# A nanobody against the loop surface of a bacterial NUDIX hydrolase

The surface this nanobody covers on its target, a bacterial NUDIX family hydrolase, is mostly loops. One loop presents a proline, an arginine, a glycine and a histidine in a row. Around it lie the target's N-terminal segment, a loop bearing a glutamate, and a phenylalanine on a strand. All structures and binding outcomes described here come from computation, not measurement.

Target sequence: MAQKISVTVDSVVFCKANNQFKVLLIQRKNEPFKDEWALPGGFVNEGENLETAAKRELLEETGVEVKSMQQVQAFGEPGRDPRGHTISIAFLSRIFCEEHLKPSDDAKDAQWFAIEKLHSMKLAFDHDEIINVAQQFL

Starting nanobody: EVQLVESGGGLVQPGGSLTLSCAASGFTFEDFYMAWYRQAPGKKRELVAGVVSTRFIWYMDSVKGRFTISRDNAKNSVYLQMNSLRAEDTAVYYCAAQKIGEDDYLYWGQGTLVTVSS

Predicted starting complex, target first:
Amino acid sequence: MAQKISVTVDSVVFCKANNQFKVLLIQRKNEPFKDEWALPGGFVNEGENLETAAKRELLEETGVEVKSMQQVQAFGEPGRDPRGHTISIAFLSRIFCEEHLKPSDDAKDAQWFAIEKLHSMKLAFDHDEIINVAQQFL
Amino acid sequence: EVQLVESGGGLVQPGGSLTLSCAASGFTFEDFYMAWYRQAPGKKRELVAGVVSTRFIWYMDSVKGRFTISRDNAKNSVYLQMNSLRAEDTAVYYCAAQKIGEDDYLYWGQGTLVTVSS
Repeated sequence: MAQKISVTVDSVVFCKANNQFKVLLIQRKNEPFKDEWALPGGFVNEGENLETAAKRELLEETGVEVKSMQQVQAFGEPGRDPRGHTISIAFLSRIFCEEHLKPSDDAKDAQWFAIEKLHSMKLAFDHDEIINVAQQFL
Repeated sequence: EVQLVESGGGLVQPGGSLTLSCAASGFTFEDFYMAWYRQAPGKKRELVAGVVSTRFIWYMDSVKGRFTISRDNAKNSVYLQMNSLRAEDTAVYYCAAQKIGEDDYLYWGQGTLVTVSS
């Protein structure tokens, strides 16, 4: 039986203003977790490198373009994605908070959130855990 | 044309059982993740259970141990066995299909009503 494991990427993009870090989130347009906040990301295309996929999804969903991203960690707990067995490779970047956001495609909105506010939010999938891990690199 | 037709809804007492069925056509059934969503009056639609294969099945926390999702690829059908039903399980239940590995093309049925009431 052929293996049916998908690979996605998620981008943890931070900015810093007034000694406070913020993270870039998008509001999901489609199920599952429609209207909930999530990291920019999506499925890796056939033949596409992981960092390329992370930059592509980030640009498509938020309008943010970055030159490079740091690979942080794989998140592969079965059931983290209700759509099927999906492994996400998380990436990290730091940008200026003044970047113009242009949500499109699979995102209804894109916003910066203070990291302190995340504790009172419920994020899609396991994205709260991903952000917690990525914070350790700041 | 993709079609998803739900059946098996009805009125049931608390603690009772009900089996929902969804017959699918218009796509290669084995290539699709199959799911049940539900929507109670005044609430957002929520994912209840999903199945890719016998080796990958997903449940929302509140239904684990009470509901069982299954699929029969030979019959192009997905089922939801609901046991130990509670009043909060009252909702319209929707069958949904999405091609595995893609964010696009989530297809929906018309829904079947489940009412849990004494």

Numbering runs sequentially along each chain, with no antibody scheme, and every mutation is in the binder. At the start, binder Y33, L47, F56, W58 and D103 gather around the target loop from G79 to H85. Binder Y37 and W108 rest against target E31, and the backbone of binder E30 hydrogen-bonds to target K4. Each round is compared with the baseline, the best design so far.

## CDR2 and CDR3 against the target loops

Round 1 makes W58V in CDR2, where the tryptophan lies against target P82. The variant ranks worse and has no reliable pose. Aromatic faces pair well with proline rings, and valine is probably too small to supply that surface.

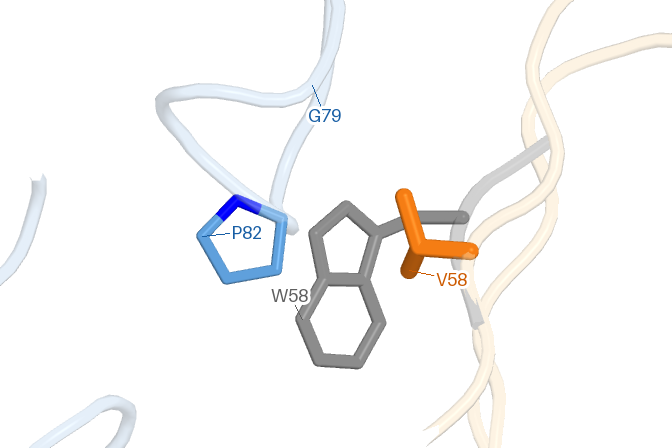
W58V beside target G79 and P82, with the old side chain in gray, the new one in orange and target residues in blue. In every panel, a dashed line is a polar contact in that particular model; the text goes by what most predictions agree on, which may be fewer bonds.

In round 2, L106R replaces a CDR3 leucine that only grazes target E31. Predicted affinity falls steeply, and the binder cannot be placed with confidence. An arginine near a glutamate looks attractive, and the leucine's light contact does not explain the loss.

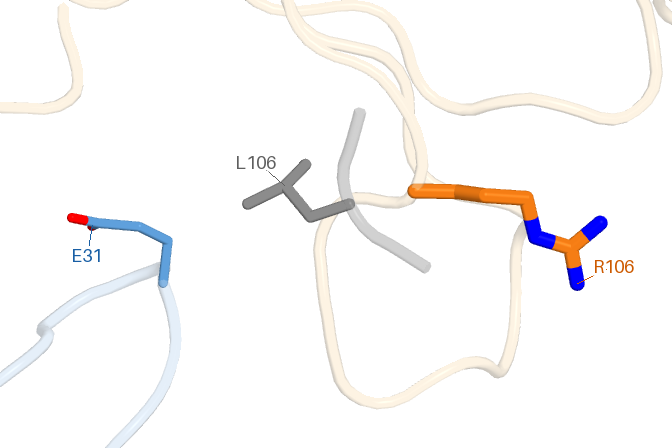
L106R beside target E31.

Round 3 tries F56N, at a CDR2 phenylalanine that covers target G79, G84 and H85. It ranks worse, with no dependable model of the new contacts. Glycines leave the loop's backbone exposed, and a flat ring likely covers it better than a small amide.

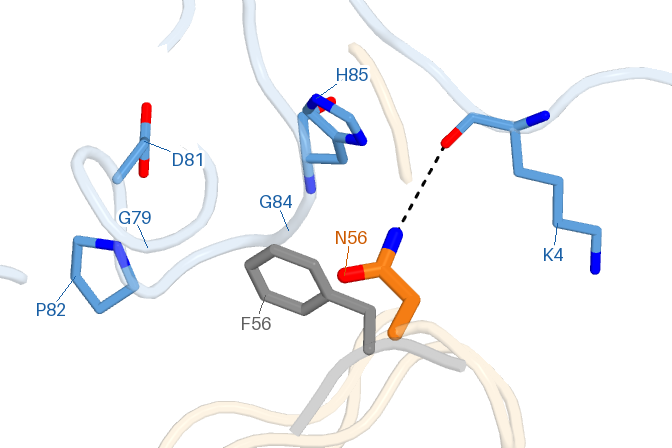
F56N among target residues including G79, G84 and H85.

Round 4 exchanges the same ring over target G79, G84 and H85 for a longer amide, F56Q. Predicted affinity falls and the pose is uncertain. Extra reach apparently cannot replace the aromatic surface.

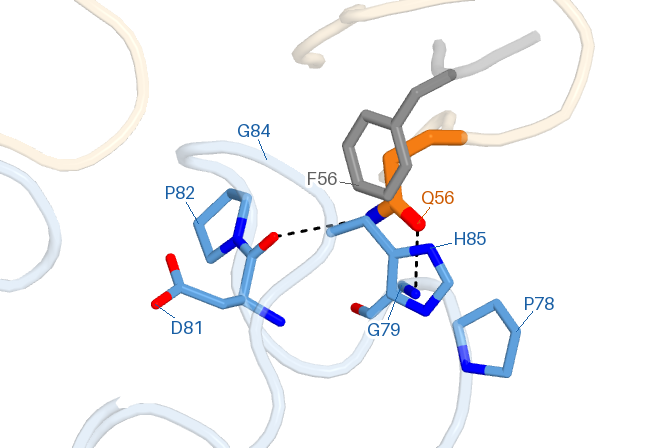
F56Q with target G79, P82, G84 and H85 among its neighbors.

With F56T, round 5 puts a short, branched side chain on that glycine and histidine patch. This too ranks worse and yields no trustworthy pose. All three replacements are smaller and more polar than phenylalanine, so either property could be responsible.

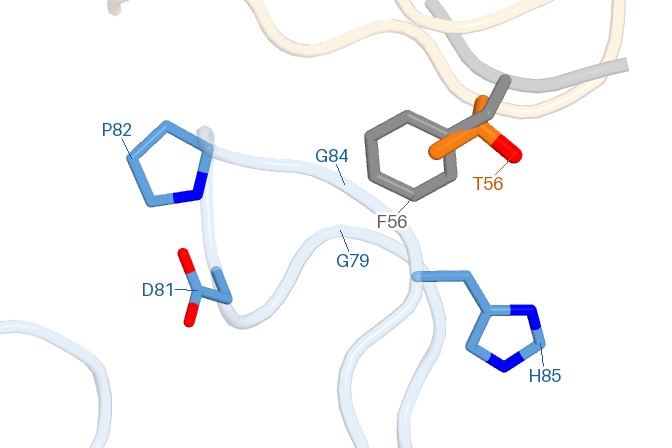
F56T near target G79, D81, P82, G84 and H85.

## CDR3 beside target F43 and R83

Round 6 makes D103W. The aspartate sits against target F43 and forms a salt bridge with target R83. The variant ranks far worse, and its placement is unresolved. Losing the charge pair is a plausible cause, though the added bulk may also matter.

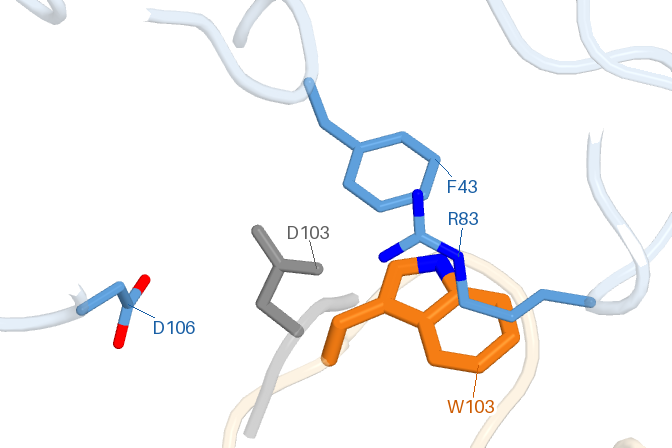
D103W laid onto the earlier design's pose, with target F43, R83 and D106.

Next door, round 7 applies E102T to a glutamate that just brushes target F43. Predicted affinity rises, and E102T enters the baseline. The threonine makes only glancing contact with target F43 and R83, which does not explain the gain. A shorter, neutral side chain may be easier to accommodate beside the ring.

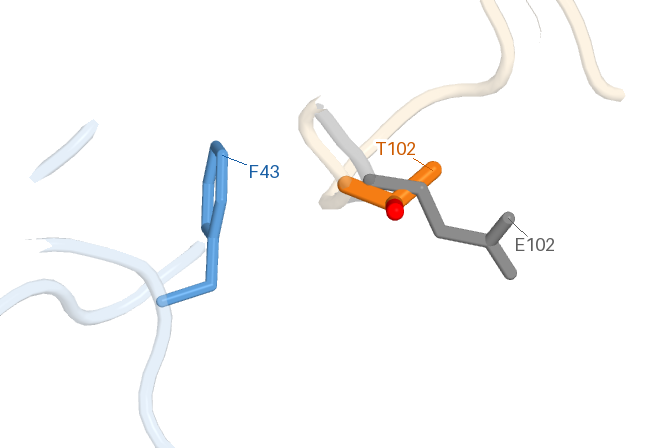
E102T beside target F43.

## CDR1 facing target K4, P82 and R83

Round 8 shortens an acidic side chain with E30D. In the current baseline, the glutamate only skims target K4. The ranking is essentially unchanged, so E30 stays. The aspartate hydrogen-bonds to K4 through its own backbone, a contact that presumably depends little on side-chain length.

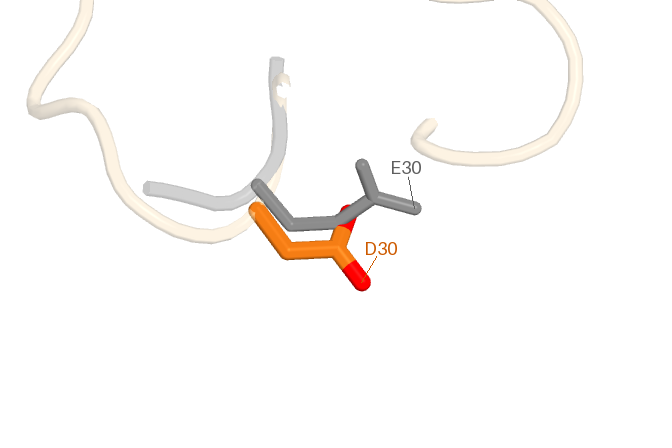
E30D, with no target residue close enough to be drawn.

In round 9, Y33Q replaces a tyrosine that presses on target P82 and R83 and hydrogen-bonds to the P82 backbone. The variant ranks better and becomes the baseline. Glutamine keeps the hydrogen bond and the R83 contact while giving up the packing on P82, and binder Q98 now settles against R83. The slimmer side chain may leave room for both glutamines to fit around the arginine.

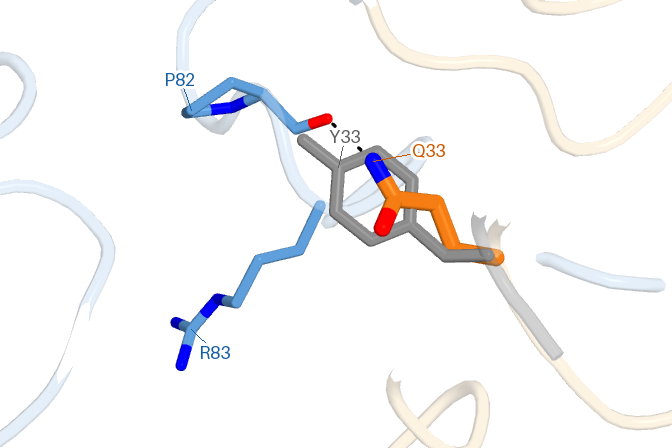
Y33Q with target P82 and R83.

## CDR3 along the target strands and R83

Round 10 introduces G101F at a glycine in light contact with target S6 and F43. Predicted affinity falls sharply, and no clear pose emerges. Although an aromatic partner is nearby, there may be no space for another ring.

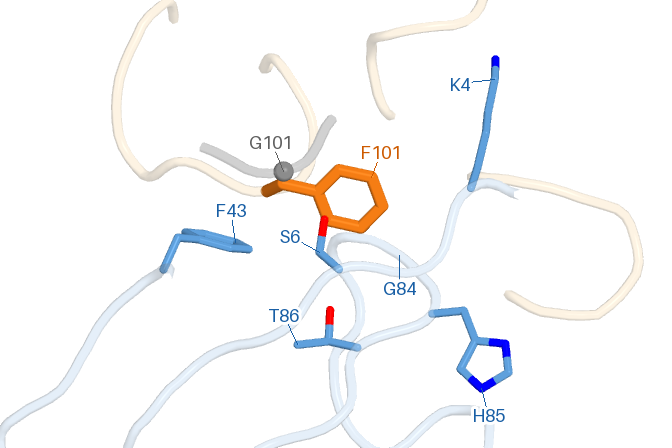
G101F among target residues including S6, F43 and H85.

Round 11 tests Q98L, at the glutamine now resting on target R83. It ranks far worse, leaving the leucine's contacts unknown. Leucine is similar in size but its side chain cannot hydrogen-bond, which suggests that polarity matters beside this charged residue.

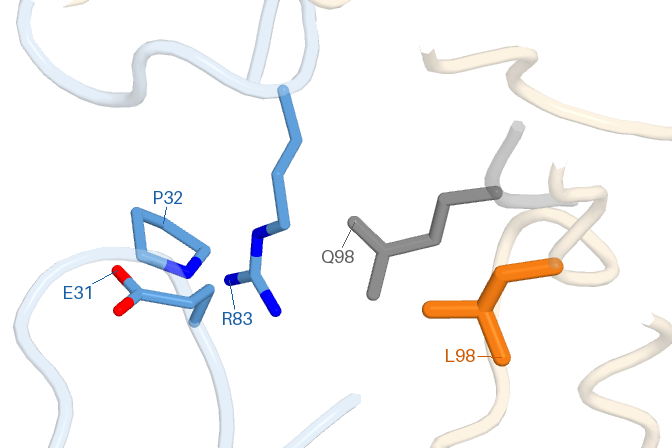
Q98L with target E31, P32 and R83.

Round 12 returns to the glycine near target S6 and F43 with G101I. The fall in predicted affinity is large, and the pose is again unreliable. Together with G101F, this points to a tight space or to a CDR3 backbone shape that needs glycine.

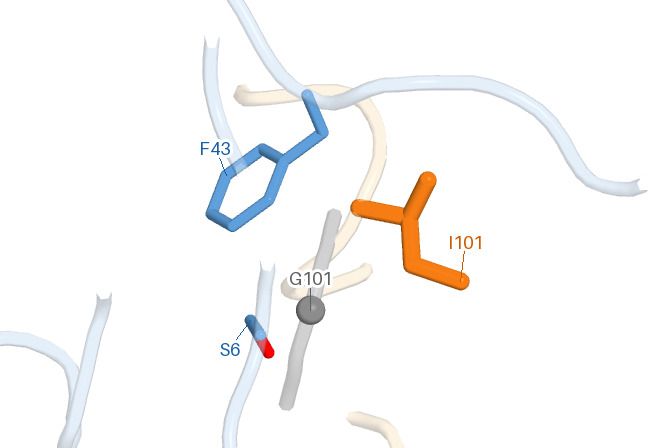
G101I beside target S6 and F43.

## CDR2 between the target's P82 loop and N-terminus

Round 13 applies F56N to the baseline carrying Y33Q+E102T, where the ring lies on target G84 and H85. Here it ranks far worse, without a convincing pose. The mutations elsewhere do not appear to have made the phenylalanine dispensable.

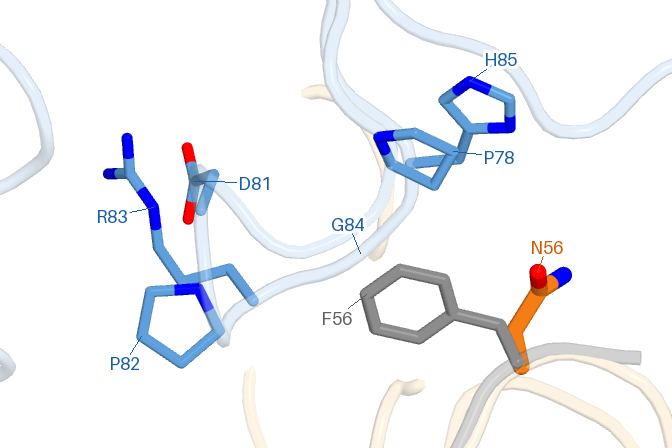
F56N laid onto the earlier design's pose, near target residues including P82, G84 and H85.

In round 14, V52A trims a valine that lightly touches target K4, R83 and G84. Predicted affinity falls. Alanine still grazes R83 and G84 but no longer reaches K4, so it may leave a small gap.

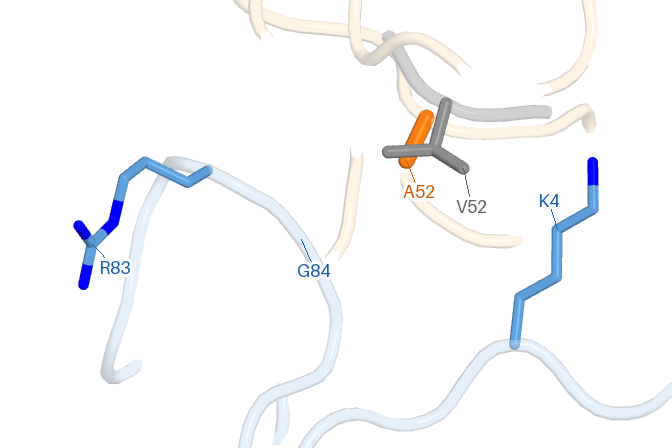
V52A with target K4, R83 and G84.

Round 15 enlarges the same valine, next to target K4, R83 and G84, with V52L. This ranks far worse, and the complex cannot be modelled with confidence. The pair of results suggests a valine-sized space that tolerates overfilling even less than underfilling.

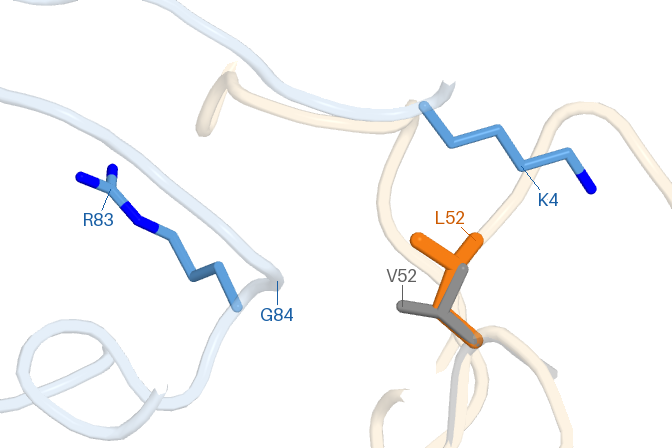
V52L laid onto the earlier design's pose, with target K4, R83 and G84.

Round 16 makes W58R, at a tryptophan that now covers target G79 as well as P82. Predicted affinity falls a long way, and the arginine's position is uncertain. Since valine also loses here, the broad aromatic face is probably what this patch favors.

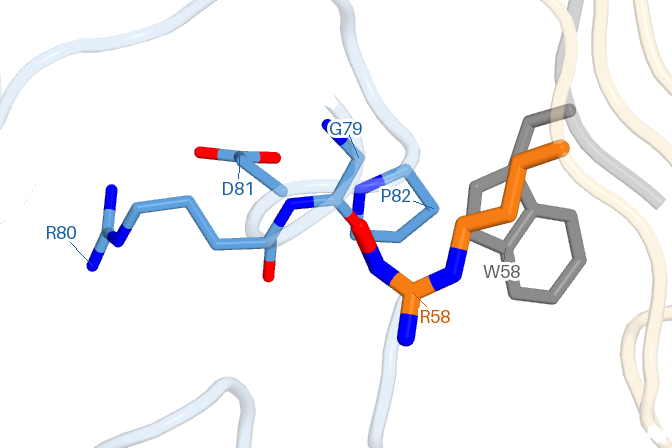
W58R near target G79, R80, D81 and P82.

In round 17, S53D changes a serine with no consistent target contact. The variant ranks better and is kept. The aspartate only brushes target M1 and K4, but binder R55 gains a hydrogen bond to the backbone of target A2, and binder F56 gains contact with target P82. A negative charge may suit the nearby lysine and N-terminus, or help position CDR2, although no salt bridge to the target appears.

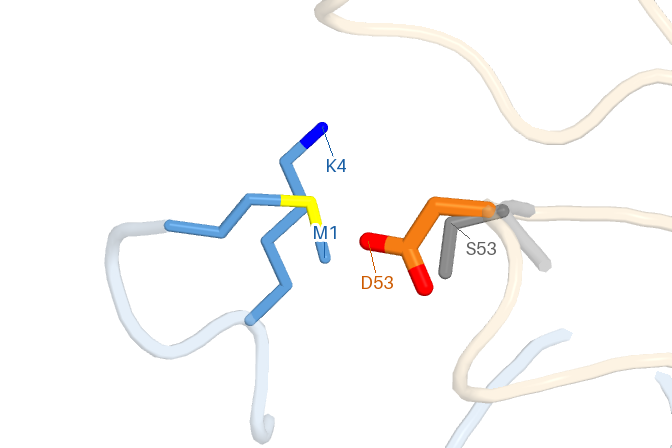
S53D beside target M1 and K4.

## The whole interface

The best design in the series is Y33Q+S53D+E102T. It ranks far better than the start, and its interface is predicted with confidence.

Final nanobody: EVQLVESGGGLVQPGGSLTLSCAASGFTFEDFQMAWYRQAPGKKRELVAGVVDTRFIWYMDSVKGRFTISRDNAKNSVYLQMNSLRAEDTAVYYCAAQKIGTDDYLYWGQGTLVTVSS

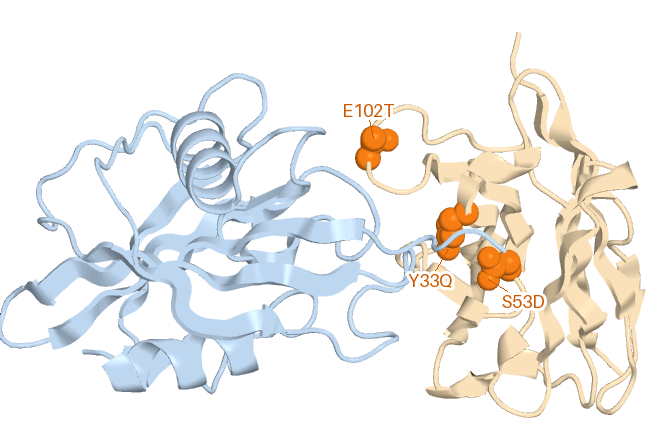
The final complex, with the target in pale blue, the binder in pale orange and side chains that differ from the start as orange spheres.

The predictions favor a binder that wraps target P82 and R83 in two kinds of chemistry. On the proline side, they favor aromatic rings: binder W58 covers target G79 and P82, while binder F56 spans both of these plus G84 and H85. On the arginine side, they favor polar partners: binder D103 supplies the salt bridge, binder Q33 and Q98 lie against R83, and Q33 also hydrogen-bonds to the P82 backbone.

Other modelled contacts are untested by mutation. In the framework, binder Y37 and W108 meet target E31, binder L47 meets target P82, and binder K44 hydrogen-bonds to the backbone of target K34. In CDR2, R55 engages target M1 and A2.

At the edges, predicted affinity is higher with threonine than glutamate at binder position 102 and with aspartate than serine at 53, while either acid serves at 30. Light contact does not mean a position is free to change, since the predictions prefer valine at 52, glycine at 101 and leucine at 106 to every replacement tried. They disfavor bulk at 101, resizing 52, arginine at 106, removing the rings at 56 and 58, and hydrophobic replacements for Q98 and D103 beside target R83.